User: The target is a Staphylococcus DNA polymerase of the X family: MTKKDVIKLLEQIATYMELKGENTFKISAYRKAAQSLELDERPLDEISDVTELKGIGKGVAEVINDYRETGESQYLQQLQEEVPEGLIPLLKIQGLGSKKIAKLYKELNIVDKASLQVACENGKVSELSGFAKKRNKTY

The starting nanobody, numbered sequentially along its chain, is: DVQLQESGGGLVQAGGSLRLSCAASGSVDSVNAMGWWRQAPGKEREFVARITSKGRISLADSVKGRFTISIDSAENTLALQMNRLKPEDTAVYYCFAKEGTTYWGQGTQVTVSS

A model of the two together, with the target as the first chain:
Amino acid sequence: MTKKDVIKLLEQIATYMELKGENTFKISAYRKAAQSLELDERPLDEISDVTELKGIGKGVAEVINDYRETGESQYLQQLQEEVPEGLIPLLKIQGLGSKKIAKLYKELNIVDKASLQVACENGKVSELSGFAKKRNKTY
Amino acid sequence: DVQLQESGGGLVQAGGSLRLSCAASGSVDSVNAMGWWRQAPGKEREFVARITSKGRISLADSVKGRFTISIDSAENTLALQMNRLKPEDTAVYYCFAKEGTTYWGQGTQVTVSS
């Protein structure tokens, strides 16, 4: 298990939290923790207590320690049960950020690219606030 | 696709027990986890329990020591034994099965009276 594996986990959690519409301060805590680990020059096995790093509090540290001890993240598993995996590829679409995707999911039950294409073809996407000024050809 | 059917919900007095069952059918070979979430009136869904295909069990802190999850893999039947029930356990209980996508049952009502 490497520092890169932990950084990747934390960024993945933050992405799922965004798609779920979680509290922005909680999301920022995961991103700041990933940055703190990236900036620290030590390999992971030389960092016994991650709370010693600036920006890593007890809550994030518990998630890191669960991953280090078991090789899995219970918190990520819970997020993946709640958030359709089909939403992740939508992040690659230009003009579609995590907040817009969360809105599409919550209000139109869009769960993947196929359901987004159908909603665009039916004009349902242009009816939502934040989408009304453009055609849906970019999707 | 995976189809899920919950059973075993009902009304019980505080301190009592219930056993929920969830039968899975369809394309079950690729299912890597099954479990339960619940939703109380006016609240968001919350995690209750999970069992993975490797047998790892996870329980929410609020139910540890009271709830037990098990699976009969030959029958593809998930069970949730709920003991020492409290009024705050009152909710609709949803079974789930996860492979890449999460499939959900329709839910079964559990009501715990004081």

Reply: All structures and outcomes here come from computer prediction, and none is measured.

User: What happens with glycine in place of Arg50, in the nanobody's CDR2?

Reply: This candidate is predicted to bind more weakly than the starting design, which remains the baseline. Arg50 forms a salt bridge with the target's Glu81 and a hydrogen bond with its Gln77, both on a helix. Glycine has no side chain to do either job, and the nanobody no longer settles into a reliable position.

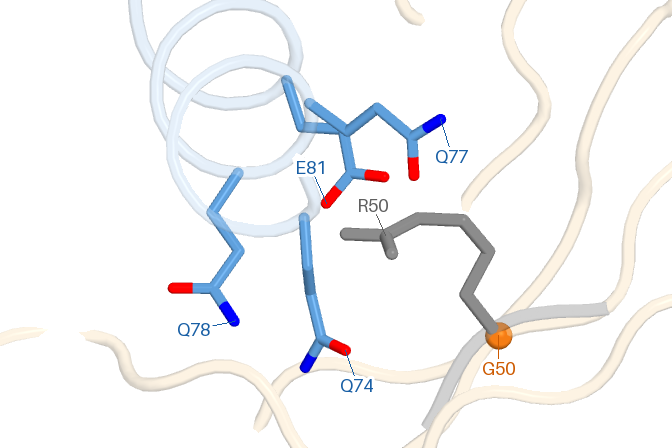
Glycine in place of Arg50, overlaid on the baseline pose near Gln77 and Glu81, with the old side chain gray, the new residue orange and target residues blue. In every panel, a dashed line is a polar contact in that particular model; the description keeps to bonds found in a majority of the models.

User: How about isoleucine in place of Val28, arginine in place of Asn32 and alanine in place of Ser58?

Reply: Predicted binding is weaker, so none of them is kept. Val28 and Asn32, in CDR1, have no consistent contact with the target, while Ser58, in CDR2, rests against the target's Gln74. Losing the serine hydroxyl might matter, but with three swaps and an uncertain binding position, no single one can be blamed.

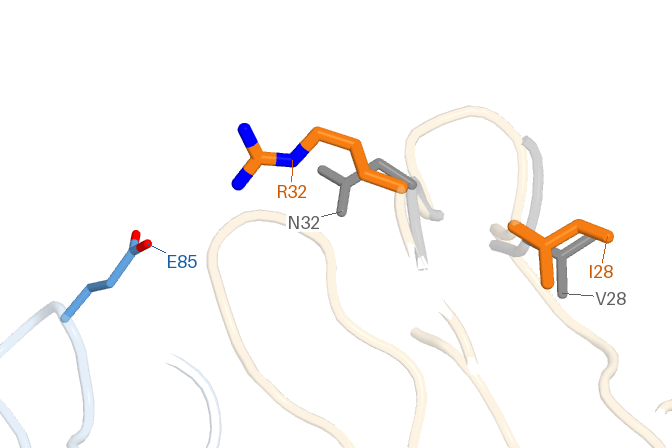
Arginine in place of Asn32 and isoleucine in place of Val28, overlaid on the baseline pose with the target's Glu85.

User: And tyrosine in place of Phe96, in CDR3?

Reply: That is also expected to bind more weakly. The phenylalanine ring lies against the target's Glu81. Tyrosine adds only a hydroxyl, yet the modelled complex becomes unreliable. Perhaps there is little room for that group beside a glutamate that the nanobody's Trp37 and Arg50 already engage.

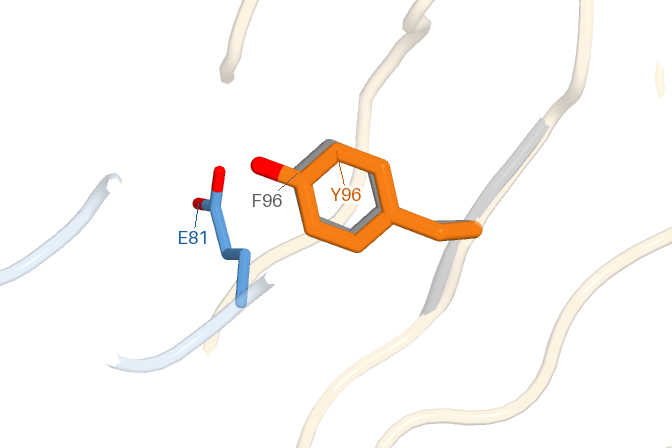
Tyrosine in place of Phe96, overlaid on the baseline pose beside the target's Glu81.

User: What does histidine in place of Arg50 do?

Reply: The prediction is weaker binding, with no dependable placement on the target. Histidine can form hydrogen bonds, but it is shorter than arginine and mostly uncharged at neutral pH. It probably cannot reproduce the salt bridge to the target's Glu81 while also reaching Gln77.

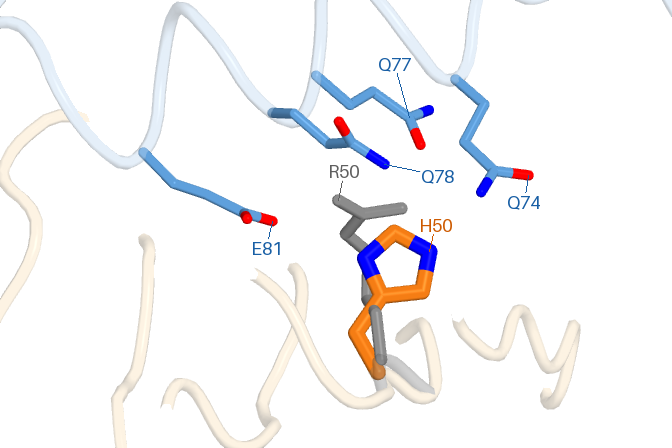
Histidine in place of Arg50, overlaid on the baseline pose near the target's Gln77 and Glu81.

User: What about isoleucine in place of Ser58?

Reply: It is predicted to bind more weakly than the baseline. A small, polar side chain against the target's Gln74 gives way to a branched, nonpolar one. That may crowd the glutamine while offering its amide no partner, though the new complex is too uncertain to show it.

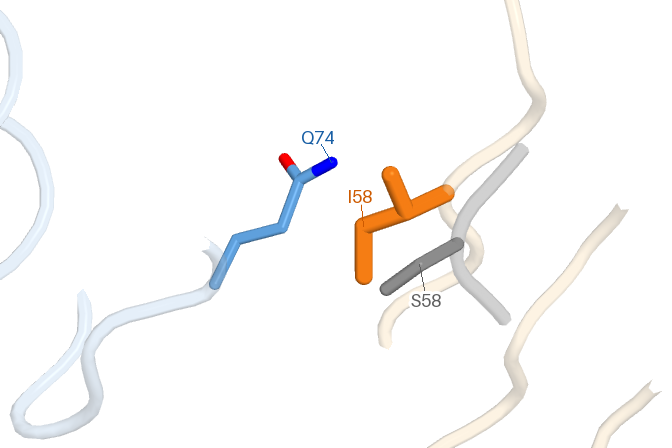
Isoleucine in place of Ser58, beside the target's Gln74.

User: Suppose there is histidine in place of Arg50, leucine in place of Ser58 and histidine in place of Lys98?

Reply: Computed binding is weaker, and no clear arrangement emerges. Lys98, in CDR3, forms a salt bridge with the target's Glu85, so this candidate gives up the charges facing both Glu81 and Glu85, and puts more bulk near Gln74. Histidine at 50 is unfavorable alone, so the result says little about the other two swaps.

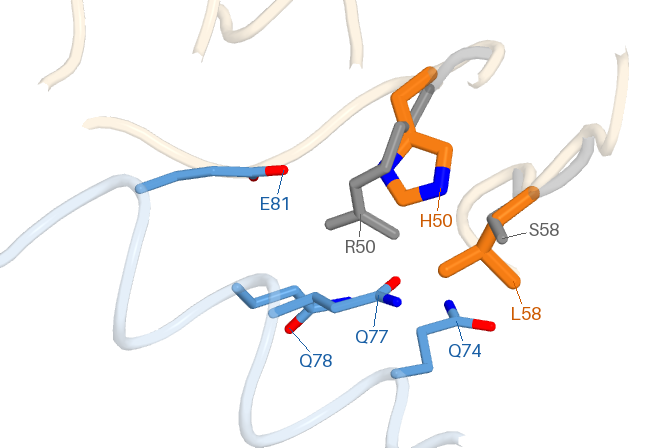
Histidine in place of Arg50 and leucine in place of Ser58, overlaid on the baseline pose near the target's Gln74, Gln77 and Glu81.

User: How does a candidate fare with tyrosine in place of Leu59, asparagine in place of Lys98 and tyrosine in place of Thr102?

Reply: It is expected to bind more weakly, leaving the starting design as the baseline. Leu59, in CDR2, makes no regular contact, and Thr102, in CDR3, only grazes the target's Gln80 and Glu81. Neutral asparagine cannot keep the salt bridge to Glu85, and a tyrosine at 102 may be too large. Without a trustworthy pose, these possibilities cannot be separated.

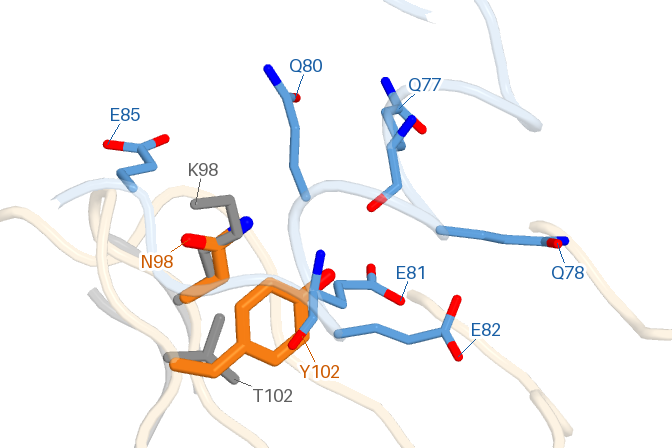
Asparagine in place of Lys98 and tyrosine in place of Thr102, overlaid on the baseline pose near the target's Gln80, Glu81 and Glu85.

User: What about phenylalanine in place of Thr52, in CDR2?

Reply: This candidate is predicted to bind much more tightly, and it becomes the baseline. Thr52 has no consistent contact, whereas the phenylalanine lies against the target's Glu72, in a loop, and its helical Gln74 and Gln77. These residues have polar tips, but their carbon stems can support a flat ring, so the gain plausibly comes from covering unused surface.

The surrounding contacts shift too. The nanobody's Arg50 moves its hydrogen bond from Gln77 to Gln78, Arg56 gains contact with Gln74, and Lys98 gains a hydrogen bond to Gln80. Its framework residues Trp37 and Phe47 lose their packing against Gln78.

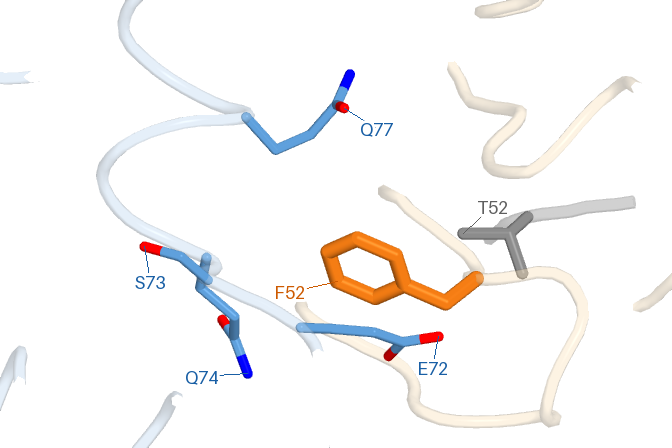
Phenylalanine in place of Thr52, with the target's Glu72, Gln74 and Gln77.

User: And alanine in place of Val31, in CDR1?

Reply: Predicted binding is tighter, so Ala31 joins Phe52 in the baseline. Neither valine nor alanine here makes steady contact with the target. Elsewhere, the framework's Trp104 now rests against the target's Glu81. The smaller residue may let the nanobody settle differently, but the contacts offer no direct explanation.

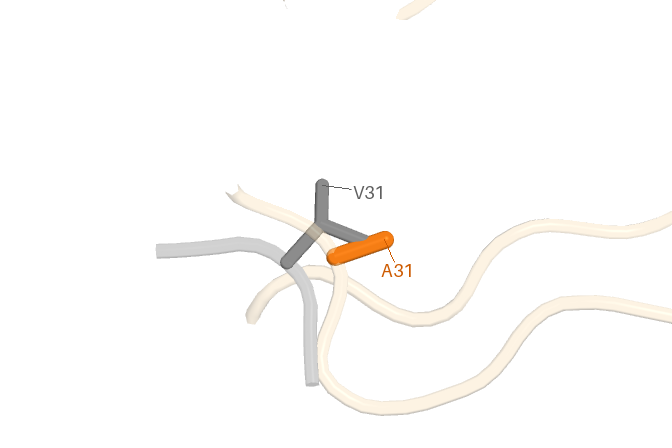
Alanine in place of Val31, with no target residue close enough to be drawn.

User: What happens with threonine in place of Lys98?

Reply: The candidate is expected to bind far more weakly and is set aside. In the current baseline, Lys98 lies against the target's Gln80. With threonine, the complex cannot be placed with confidence. Losing the lysine's reach, or its positive charge near an acidic surface, could be responsible in this setting.

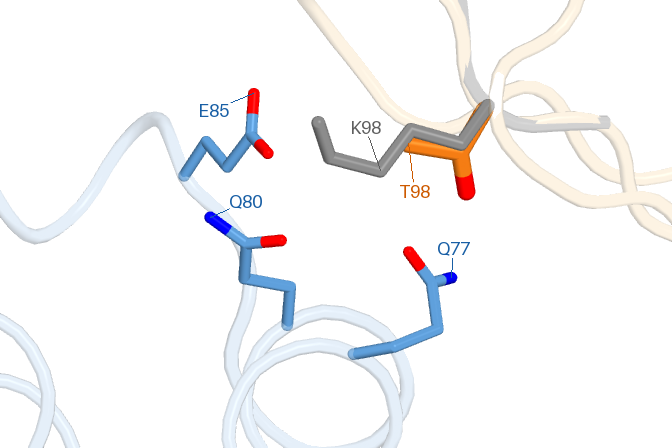
Threonine in place of Lys98, overlaid on the baseline pose near the target's Gln77, Gln80 and Glu85.

User: How about serine in place of Asp29?

Reply: Predicted binding is essentially unchanged, and the baseline keeps Asp29. This CDR1 position has no lasting contact with the target as either residue, which fits the lack of an effect.

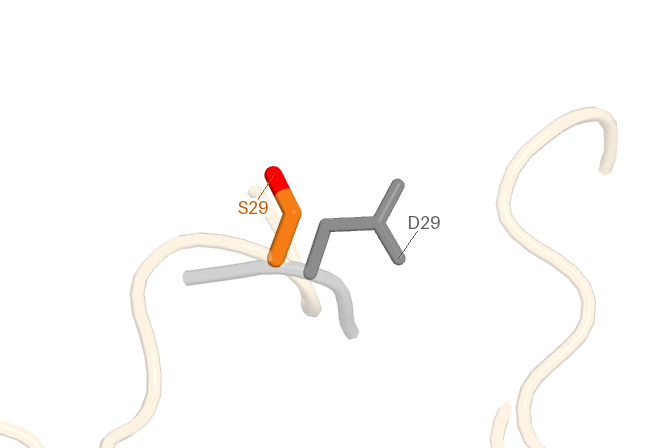
Serine in place of Asp29, with no target residue near enough to appear.

User: What does aspartate in place of Phe52 do?

Reply: It is predicted to bind much more weakly, with no convincing pose. The ring covering the target's Glu72, Gln74 and Gln77 is replaced by a short, negatively charged side chain. That probably forfeits the packing and may add repulsion from Glu72.

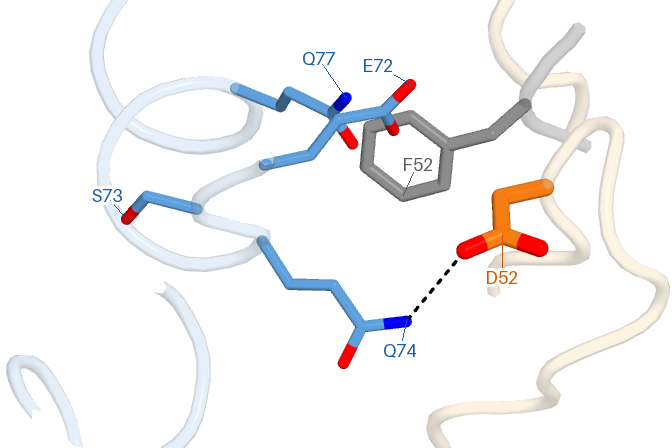
Aspartate in place of Phe52, with the target's Glu72, Gln74 and Gln77.

User: What about threonine in place of Arg56, with asparagine in place of both Lys98 and Thr102?

Reply: Together they are expected to bind more weakly, so the baseline stands. Arg56, in CDR2, forms a salt bridge with the target's Asp66, hydrogen bonds to Thr70 and lies against Thr70 and Gln74. Threonine at 56 only brushes Gln74.

CDR3 actually gains hydrogen bonds: Asn98 to the target's Gln77 and Gln80, and Asn102 to Gln77 and the backbone of Gln80. A reasonable reading is that these fail to make up for the lost arginine, although the swap at 56 is not tested alone.

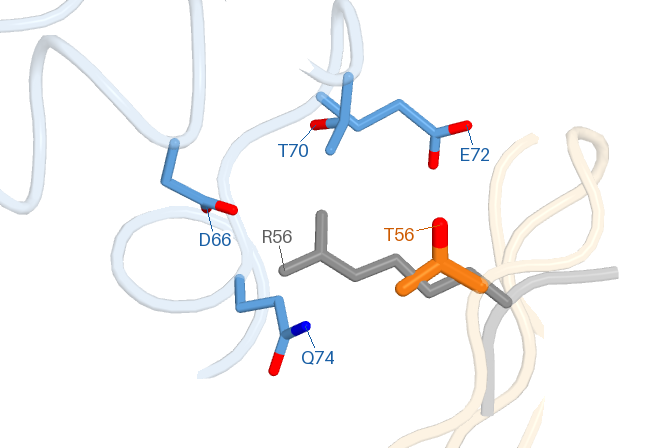
Threonine in place of Arg56, with the target's Asp66, Thr70 and Gln74.

User: And serine in place of Arg50?

Reply: Computed binding is far weaker, and the nanobody has no well-defined position. In this baseline, Arg50 leans on the target's Gln77 and keeps its salt bridge with Glu81. Serine is polar but short and neutral, so, like glycine and histidine, it seems to lack the necessary reach and charge.

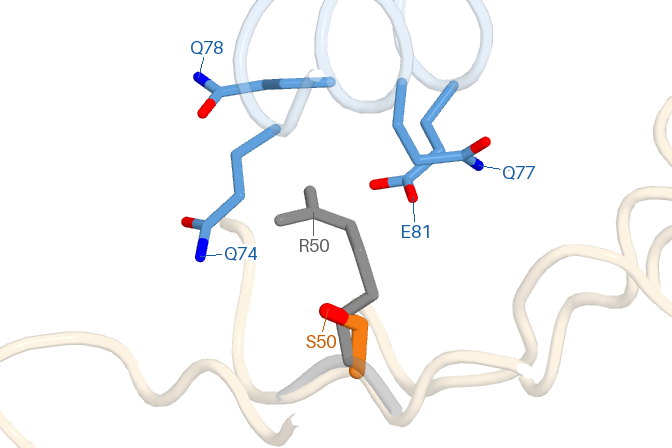
Serine in place of Arg50, overlaid on the baseline pose near the target's Gln77 and Glu81.

User: What comes of threonine in place of Phe52, tyrosine in place of Phe96 and glutamine in place of Lys98?

Reply: This candidate is predicted to bind much more weakly, and its placement is uncertain. It removes the ring from the target's Glu72, Gln74 and Gln77, adds a hydroxyl near Glu81 and takes away the charge beside Gln80. Earlier single swaps favor phenylalanine at both 52 and 96, so both changes probably contribute. The glutamine's share is unknown.

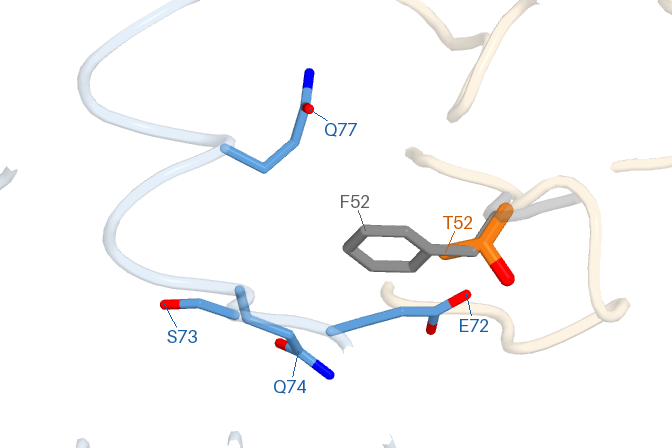
Threonine in place of Phe52, overlaid on the baseline pose near the target's Glu72, Gln74 and Gln77.

User: How about lysine in place of Asn32, threonine in place of Lys98 and leucine in place of Thr101?

Reply: The combination is expected to bind more tightly, and all three swaps enter the baseline. Where Asn32 makes no steady contact, Lys32 hydrogen bonds to the target's Gln77 and Gln80. Thr98 trades the lysine's contact with Gln80 for packing and a hydrogen bond with Gln77. In CDR3, Thr101 only skims Glu85, whereas Leu101 meets the target's Ile88 in a nonpolar pairing. The unchanged Thr102 also gains a hydrogen bond to the backbone of Gln80.

Threonine at 98 is strongly unfavorable alone, so its effect depends on its companions. Lys32 may take over the old lysine's role near Gln80, but no one swap can be given the credit.

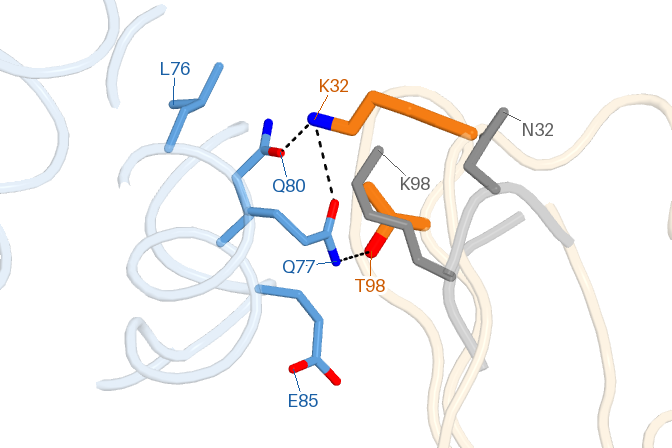
Threonine in place of Lys98 and lysine in place of Asn32, with the target's Gln77 and Gln80.

User: What does glycine in place of Arg50 do in this baseline?

Reply: It is predicted to bind far more weakly, so Arg50 stays. The packing against the target's Gln77 and the salt bridge to Glu81 both need a side chain, and no reliable complex forms in the prediction. The added CDR1 and CDR3 contacts apparently cannot compensate.

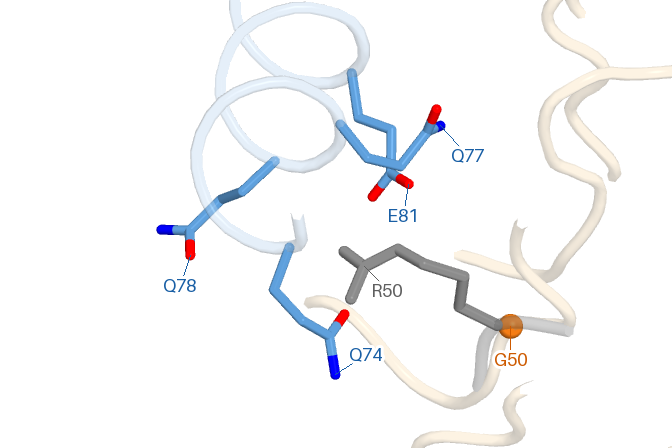
Glycine in place of Arg50, overlaid on the baseline pose near the target's Gln77 and Glu81.

User: Which design comes out best overall?

Reply: The one carrying Ala31, Lys32, Phe52, Thr98 and Leu101. It is predicted to bind much more tightly than the starting nanobody, with a confidently modelled interface.

Its sequence is: DVQLQESGGGLVQAGGSLRLSCAASGSVDSAKAMGWWRQAPGKEREFVARIFSKGRISLADSVKGRFTISIDSAENTLALQMNRLKPEDTAVYYCFATEGLTYWGQGTQVTVSS

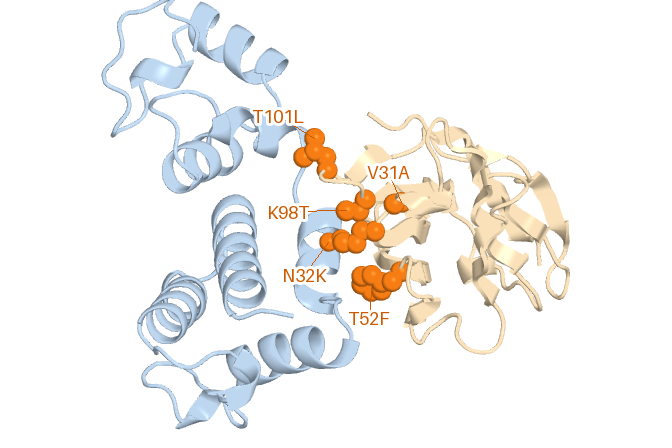
The whole final complex, with the target pale blue, the nanobody pale orange and the side chains that differ from the start as orange spheres.

User: What does this target want from a binder?

Reply: The predictions favor a binder that meets this acidic, glutamine-rich surface with long positive side chains and well-placed rings. Arginine at 50 pairs with the target's Glu81, which the nanobody's Trp37, Phe96 and Trp104 also surround. Phenylalanine at 52 covers the target's Glu72, Gln74 and Gln77, and gives the largest predicted gain. Arginine at 56 reaches the target's Asp66, and a small serine at 58 hydrogen bonds to its Gln74.

Further along the site, the predictions favor Lys32, Thr98 and Leu101 as a set, supplying hydrogen bonds to the target's Gln77 and Gln80 and nonpolar contact with Ile88. Alanine at 31 is preferred to valine without touching the target.

They disfavor shorter or neutral residues at 50, a small or acidic one at 52, tyrosine at 96 and nonpolar bulk at 58. Shortening Arg56 looks risky as well, as does removing Lys98 without new contacts nearby to compensate.